# Substitutions in a nanobody directed at an ArnR1-like protein

The target was an ArnR1-like winged helix-turn-helix protein from Nitrososphaerota, or possibly one domain of it. The site was mainly helical, and the binder was a 117-residue nanobody.

Target sequence: MLTITQQRRPFQVSKYRSKMAIIADILEVLIDYGSDGALISAISRRANLSHYAVLDECQRLGDAGMVISMKNKKNHIFRINEKGIQFFFELQRFLAIVQTMNLRY

Starting nanobody: QLQLVESGGGLVQAGGSLRLSCTASGSISISGWFRQGPGKEREFVAYIRWDGSTTYYADSVKGRFTISRDNAKNTLYLQMNSLKSEDTAVYYCAALDLSDKQRLAVWGKGTRVTVSS

Backbone model:
Amino acid sequence: MLTITQQRRPFQVSKYRSKMAIIADILEVLIDYGSDGALISAISRRANLSHYAVLDECQRLGDAGMVISMKNKKNHIFRINEKGIQFFFELQRFLAIVQTMNLRY
Amino acid sequence: QLQLVESGGGLVQAGGSLRLSCTASGSISISGWFRQGPGKEREFVAYIRWDGSTTYYADSVKGRFTISRDNAKNTLYLQMNSLKSEDTAVYYCAALDLSDKQRLAVWGKGTRVTVSS
Repeated sequence: MLTITQQRRPFQVSKYRSKMAIIADILEVLIDYGSDGALISAISRRANLSHYAVLDECQRLGDAGMVISMKNKKNHIFRINEKGIQFFFELQRFLAIVQTMNLRY
Repeated sequence: QLQLVESGGGLVQAGGSLRLSCTASGSISISGWFRQGPGKEREFVAYIRWDGSTTYYADSVKGRFTISRDNAKNTLYLQMNSLKSEDTAVYYCAALDLSDKQRLAVWGKGTRVTVSS
């Protein structure tokens, strides 16, 4: 069993967020905004992502039925739904387990 | 480390009511109730924003269940009215630990609710 001092899996390069960590960060922002939803710029700032990355990921989450896109003349916002909330809490549990296991590899 | 303890479960007749409580050992931000019925996957029940301003309910419980919180007591509540046999499950609370840099979700051990006809 190997200990990894940089909180990464044995033999893996760290330094950037995995796709799942990025998705978890976006969902956390959307949960915090609740039914009001969040502008792309708010998500971008809170999740530390480019506007393009936010749009891309939120569209994928929408296709999966986890967020709802809402547009008007001025704004494009995303809002999380119950499927997204369920996914977020399960994902966070999974990520916590993975982080604990880094001490084993 | 944040700990969550559910209470208030029990045996209740259909049409009855129960109030579940979830007491946290520290401050919580995003929190909600989930349940797992016999032979079923865990499913979302209700969510409430930290300041109580926004709530979300699963379609199966809308109009019957009410989520609330008392931040002074670090406690999350679920008022369950007009209970049905389909509501039989182990009920779990979950919340993000604000003191954790990773903001990872913490889950309680659950409280069992059994609705008899």

The site centred on target segments E28 to S35 and I80 to Q99. Numbering is sequential along each chain and follows no antibody scheme. All structures and binding outcomes were computed rather than measured. Each mutant was built on, and compared with, the baseline, meaning the best design at that point.

## Y56->D + A94->L

Against the starting baseline, the Y56->D + A94->L mutant lost on predicted affinity. Binder Y56 had hydrogen-bonded to target R79 and the I80 backbone while resting against I80 and I85, and binder A94 had touched target F89. The mutant could not be placed reliably, so burial of a charge and crowding by leucine remained conjectures.

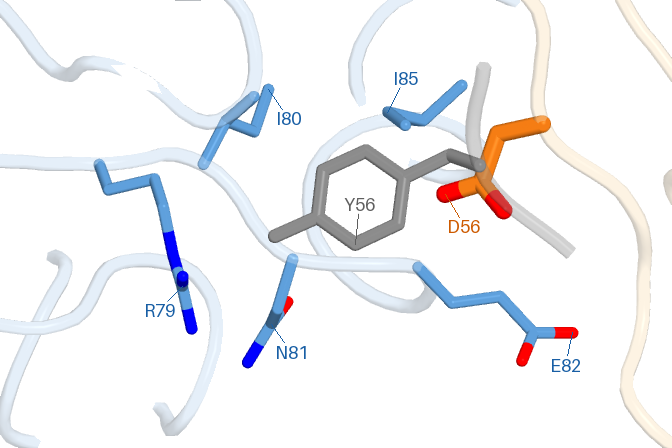
Y56->D near target R79, I80 and I85, with the old side chain gray, the new one orange and target residues blue. Dashes in these pictures mark polar contacts in a single prediction; the text follows the consensus of the predictions, so the two can differ.

## I30->V + R103->G

The substitutions I30->V + R103->G brought a decline in predicted binding. Binder I30 had lain against target I31 and F89, and binder R103 had formed a salt bridge with target E28. No dependable complex emerged, although glycine could not have kept that bridge.

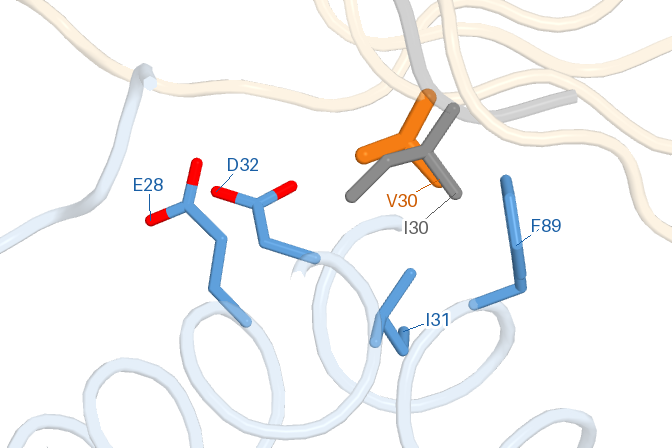
I30->V beside target I31 and F89.

## L96->I + L104->W

With L96->I + L104->W, engagement was predicted to be roughly preserved, and the baseline stood. In a shifted pose, binder residue 96 kept target F88 and exchanged E28 for F89 and Q92. Tryptophan, like leucine, met target A96, while binder I30 lost its contacts.

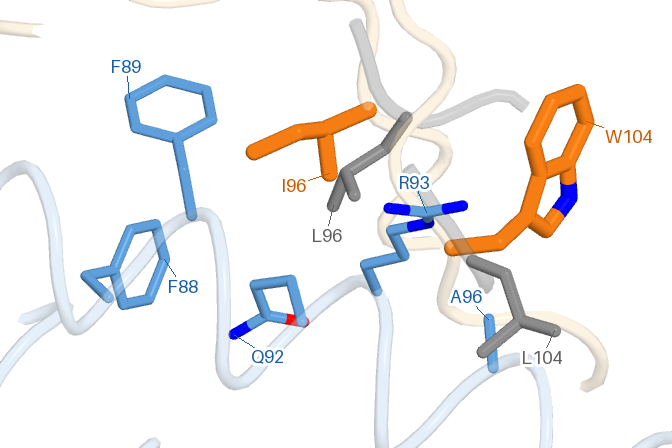
L96->I + L104->W near target F88, F89, Q92 and A96, with the old binder superposed on the new pose.

## T54->L + L104->F

Under T54->L + L104->F, computed affinity held about steady, and neither substitution was kept. Although the binder shifted, the two positions still met target G34 and A96, respectively. An aromatic ring at 104 again offered no evident advantage.

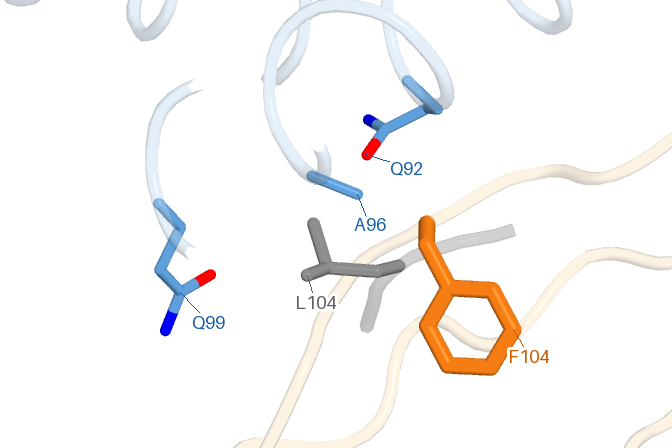
L104->F beside target Q92, A96 and Q99.

## T54->L + Q102->Y

The model suggested that T54->L + Q102->Y left binding essentially unchanged, so the baseline remained. Leucine reached target Y33 as well as G34, and tyrosine retained the contact with target Q99. The extra contact apparently contributed little.

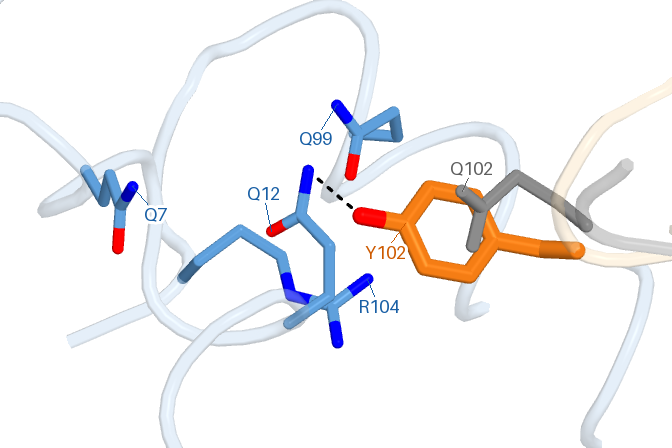
Q102->Y near target Q7, Q12 and Q99.

## Y56->L

The Y56->L mutant roughly tied with the baseline on predicted affinity and was set aside. Leucine kept only the contact with target I85, suggesting that tyrosine's hydrogen bonds to target R79 and I80 brought little net benefit.

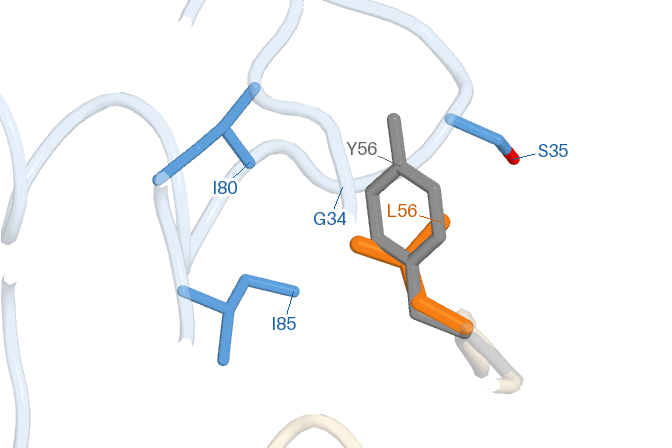
Y56->L near target I80 and I85, with the old binder superposed on the new pose.

## Q102->Y

Made alone, Q102->Y produced no clear change in predicted binding and was not retained. The ring touched target Q7 in addition to Q99, while binder Y56 lost its hydrogen bond to the target I80 backbone.

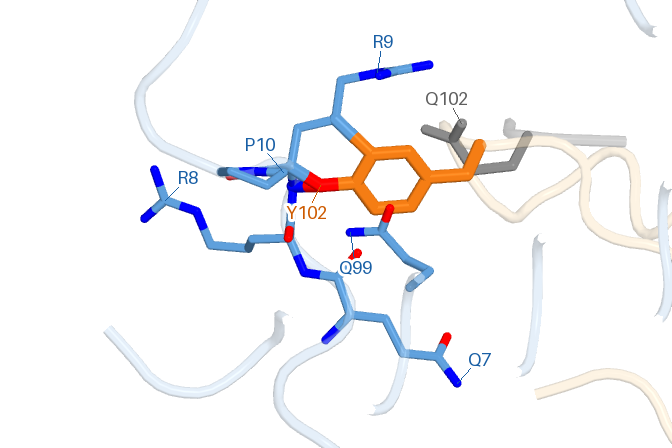
Q102->Y beside target Q7, R8 and Q99.

## Y56->Q

With Y56->Q, engagement was predicted to be enhanced, and this mutant became the baseline. Glutamine kept only target I85 among tyrosine's partners, and binder L104 gained target L95. Because leucine at 56 had made the same contact without benefit, the contacts did not readily explain the gain.

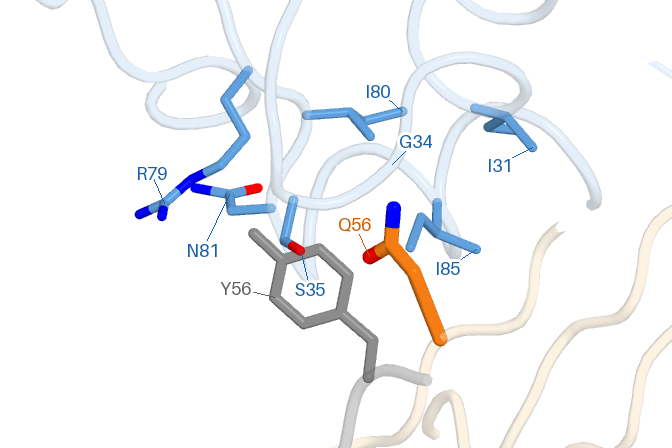
Y56->Q among target R79, I80 and I85.

## Y47->D + L104->V

Under Y47->D + L104->V, computed affinity went down. Binder Y47 had leaned on target I31 and hydrogen-bonded to its backbone, while binder L104 had spanned target L95, A96 and Q99. The mutant's placement was uncertain, but either shorter side chain could have sacrificed nonpolar contact.

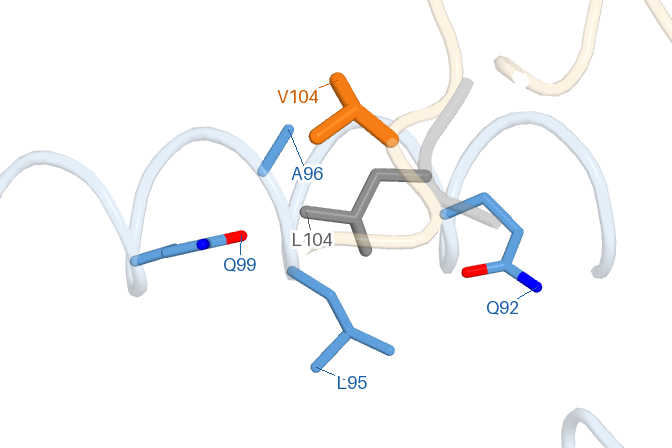
L104->V near target L95, A96 and Q99, with the mutant superposed on the earlier pose.

## I30->W + R103->S

The modelled complex indicated that I30->W + R103->S loosened binding. Binder residue 30 moved from target F89 to I31 and D32. Serine only grazed target Q92, and loss of arginine's salt bridge to target E28 was a plausible, though not isolated, cause.

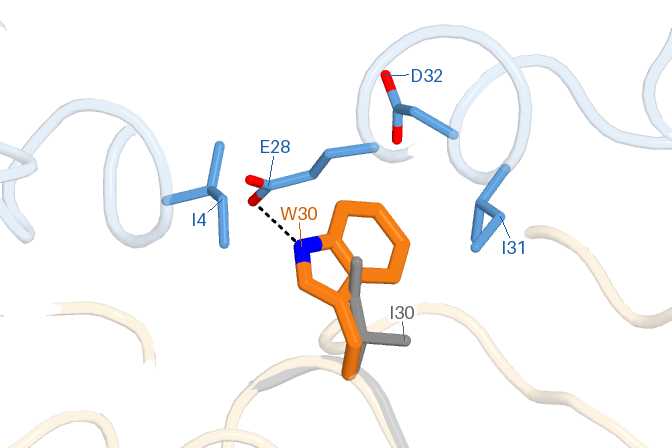
I30->W near target I31 and D32, with the old binder superposed on the new pose.

## S29->D + Q56->Y

The S29->D + Q56->Y mutant won on predicted affinity and became the baseline. The restored tyrosine added target G34 and S35 to the I85 contact and hydrogen-bonded to the I80 backbone. Binder S29 had lacked a stable partner, and aspartate sat near the like charge of target E28. That should be unfavourable, and glutamine had earlier outperformed tyrosine, so the pair's advantage remained unexplained.

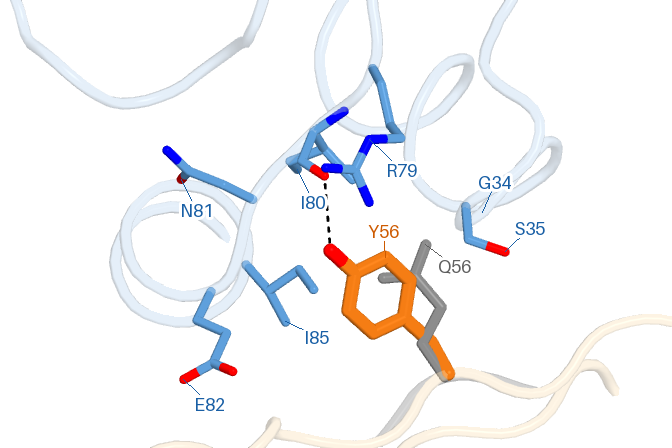
Q56->Y among target G34, S35, I80 and I85.

## R49->Y + A105->Y

Introducing R49->Y + A105->Y caused a large decline in predicted binding. Binder Y49 still touched target D32 but could not replace arginine's salt bridge, while binder Y105 reached target F89 as well as Q92. The pose moved, and the bridge from binder R42 to target E90 also broke. Lost charge pairing, added bulk or both may have been responsible.

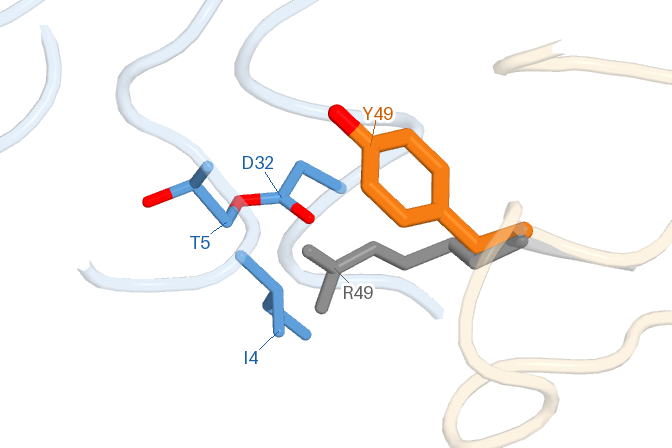
R49->Y near target D32, with the old binder superposed on the new pose.

## R103->Y

With R103->Y, engagement was predicted to be impaired. The salt bridge to target E28 and a backbone hydrogen bond to Q92 gave way, in a shifted pose, to contacts with target L95 and A96 and a backbone bond to Q99. This single substitution suggested that new packing could not compensate for arginine's charge pairing.

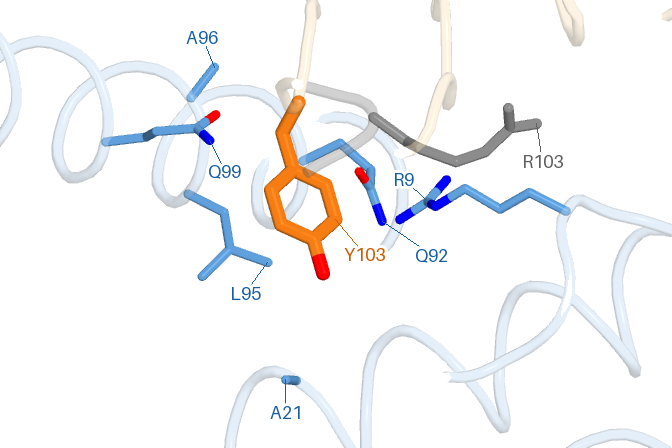
R103->Y near target L95, A96 and Q99, with the old binder superposed on the new pose.

## I30->R + T54->P

Under I30->R + T54->P, computed affinity went up, and both substitutions entered the baseline. Binder residue 30 left target I31 and F89 to form salt bridges with E28 and D32, acids one helical turn apart and well suited to a long, positive side chain. Proline replaced threonine's hydrogen bond to the target D32 backbone with packing against D32 and G34. Their separate contributions were unresolved.

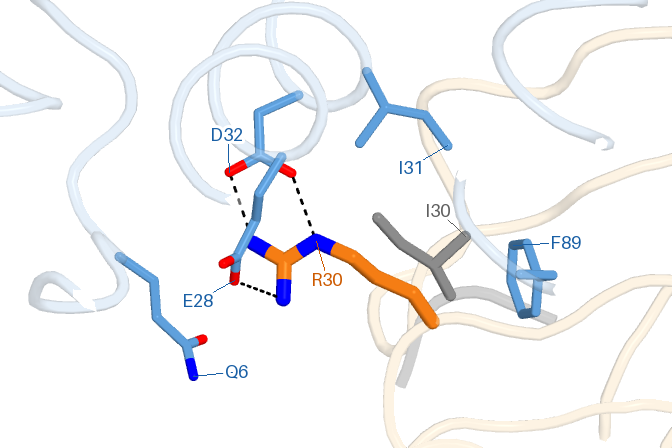
I30->R beside target E28, I31, D32 and F89.

## R30->I + A94->V

Modelling suggested that R30->I + A94->V weakened binding. Isoleucine returned to target I31 and gave up the bridges to E28 and D32, whereas valine, like alanine, met target F89. This was consistent with a useful role for binder R30, although crowding by valine could not be excluded.

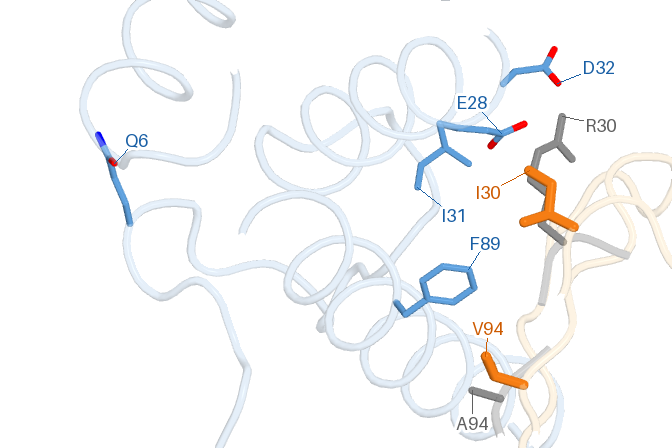
R30->I + A94->V near target E28, I31, D32 and F89.

## S31->H

Against the baseline, the S31->H mutant lost on predicted affinity. Serine and histidine both merely brushed target F89, so direct contacts offered no explanation.

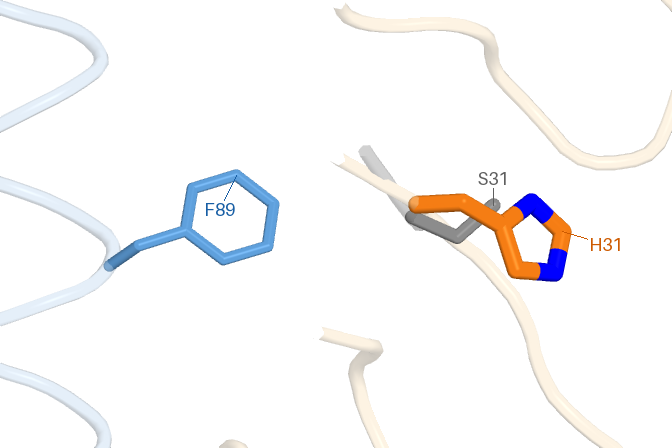
S31->H beside target F89.

## Y47->W + A105->I

The pair Y47->W + A105->I produced a steep decline in predicted binding. Tryptophan kept target I31 and F89, while isoleucine gained target F89 but lost alanine's main-chain hydrogen bond with Q92. The binder shifted, and its R42 and R49 lost their bridges to target E90 and D32, respectively. Extra bulk around F89 may have displaced it.

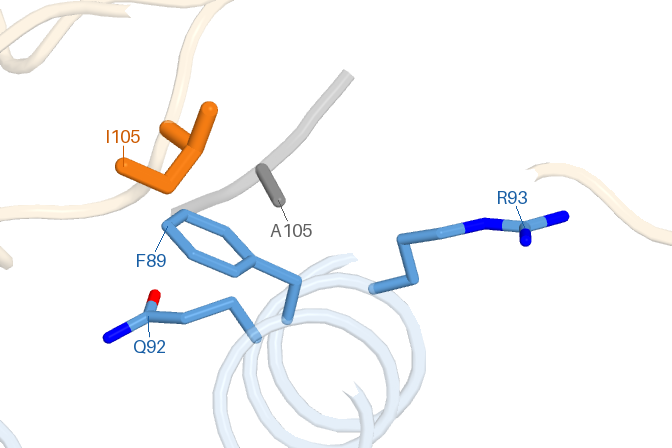
A105->I near target F89, Q92 and R93.

## A94->Y + L96->T

With A94->Y + L96->T, engagement was predicted to be severely impaired. Tyrosine still met target F89, but threonine lost leucine's hold on target F88 and Q92. Binder W107 also left target F89, and binder R42 lost its bridge to target E90. Overfilling one position and underfilling the other were both plausible causes.

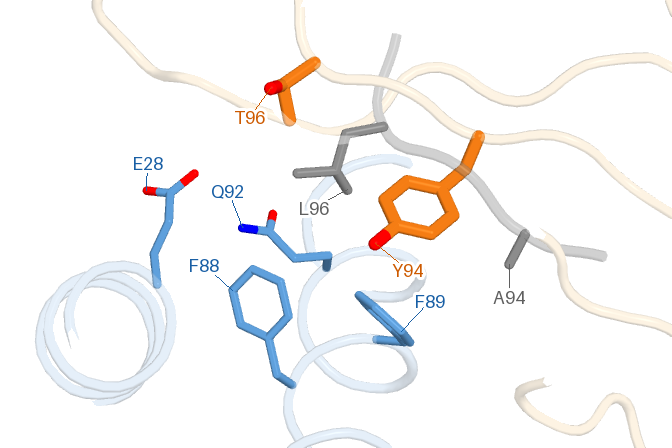
A94->Y + L96->T near target F88, F89 and Q92.

## S29->D + I30->R + T54->P: the resulting design

The best design overall carried S29->D + I30->R + T54->P, with position 56 returned to tyrosine. Its predicted binding was far better than that of the starting nanobody, and its interface was modelled with moderate confidence.

Final sequence: QLQLVESGGGLVQAGGSLRLSCTASGSIDRSGWFRQGPGKEREFVAYIRWDGSPTYYADSVKGRFTISRDNAKNTLYLQMNSLKSEDTAVYYCAALDLSDKQRLAVWGKGTRVTVSS

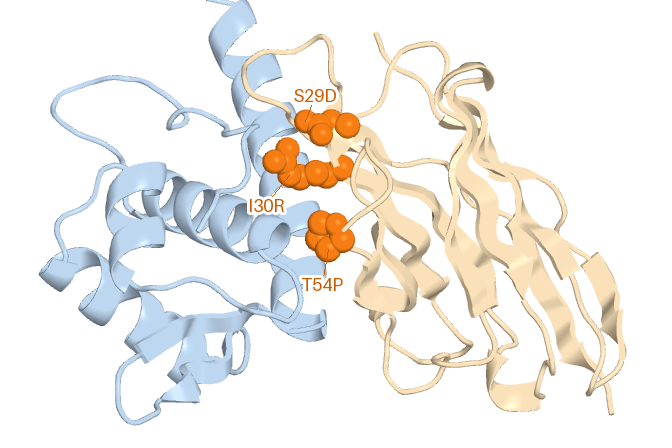
The final complex, with the target pale blue, the binder pale orange and side chains differing from the start as orange spheres.

The predictions favoured positive side chains facing the target's acids: binder R30 at E28 and D32, R103 at E28, R49 at D32 and R42 at E90. Of these, only R103 was tested by a single substitution. They also favoured nonpolar cover of target I31, I85, F88 and F89, supplied by binder F34, F44, Y47, Y56, A94, L96 and W107, although F34, F44 and W107 were never varied. Binder position 56 accepted tyrosine, leucine or glutamine, and positions 102 and 104 tolerated aromatic rings without gain.

The predictions disfavoured removing the tested arginines, enlarging binder S31, A94 or A105 near target F89, and placing aspartate at binder 47 or 56 or threonine at 96. Most of these cautions rested on paired substitutions and were therefore inferences.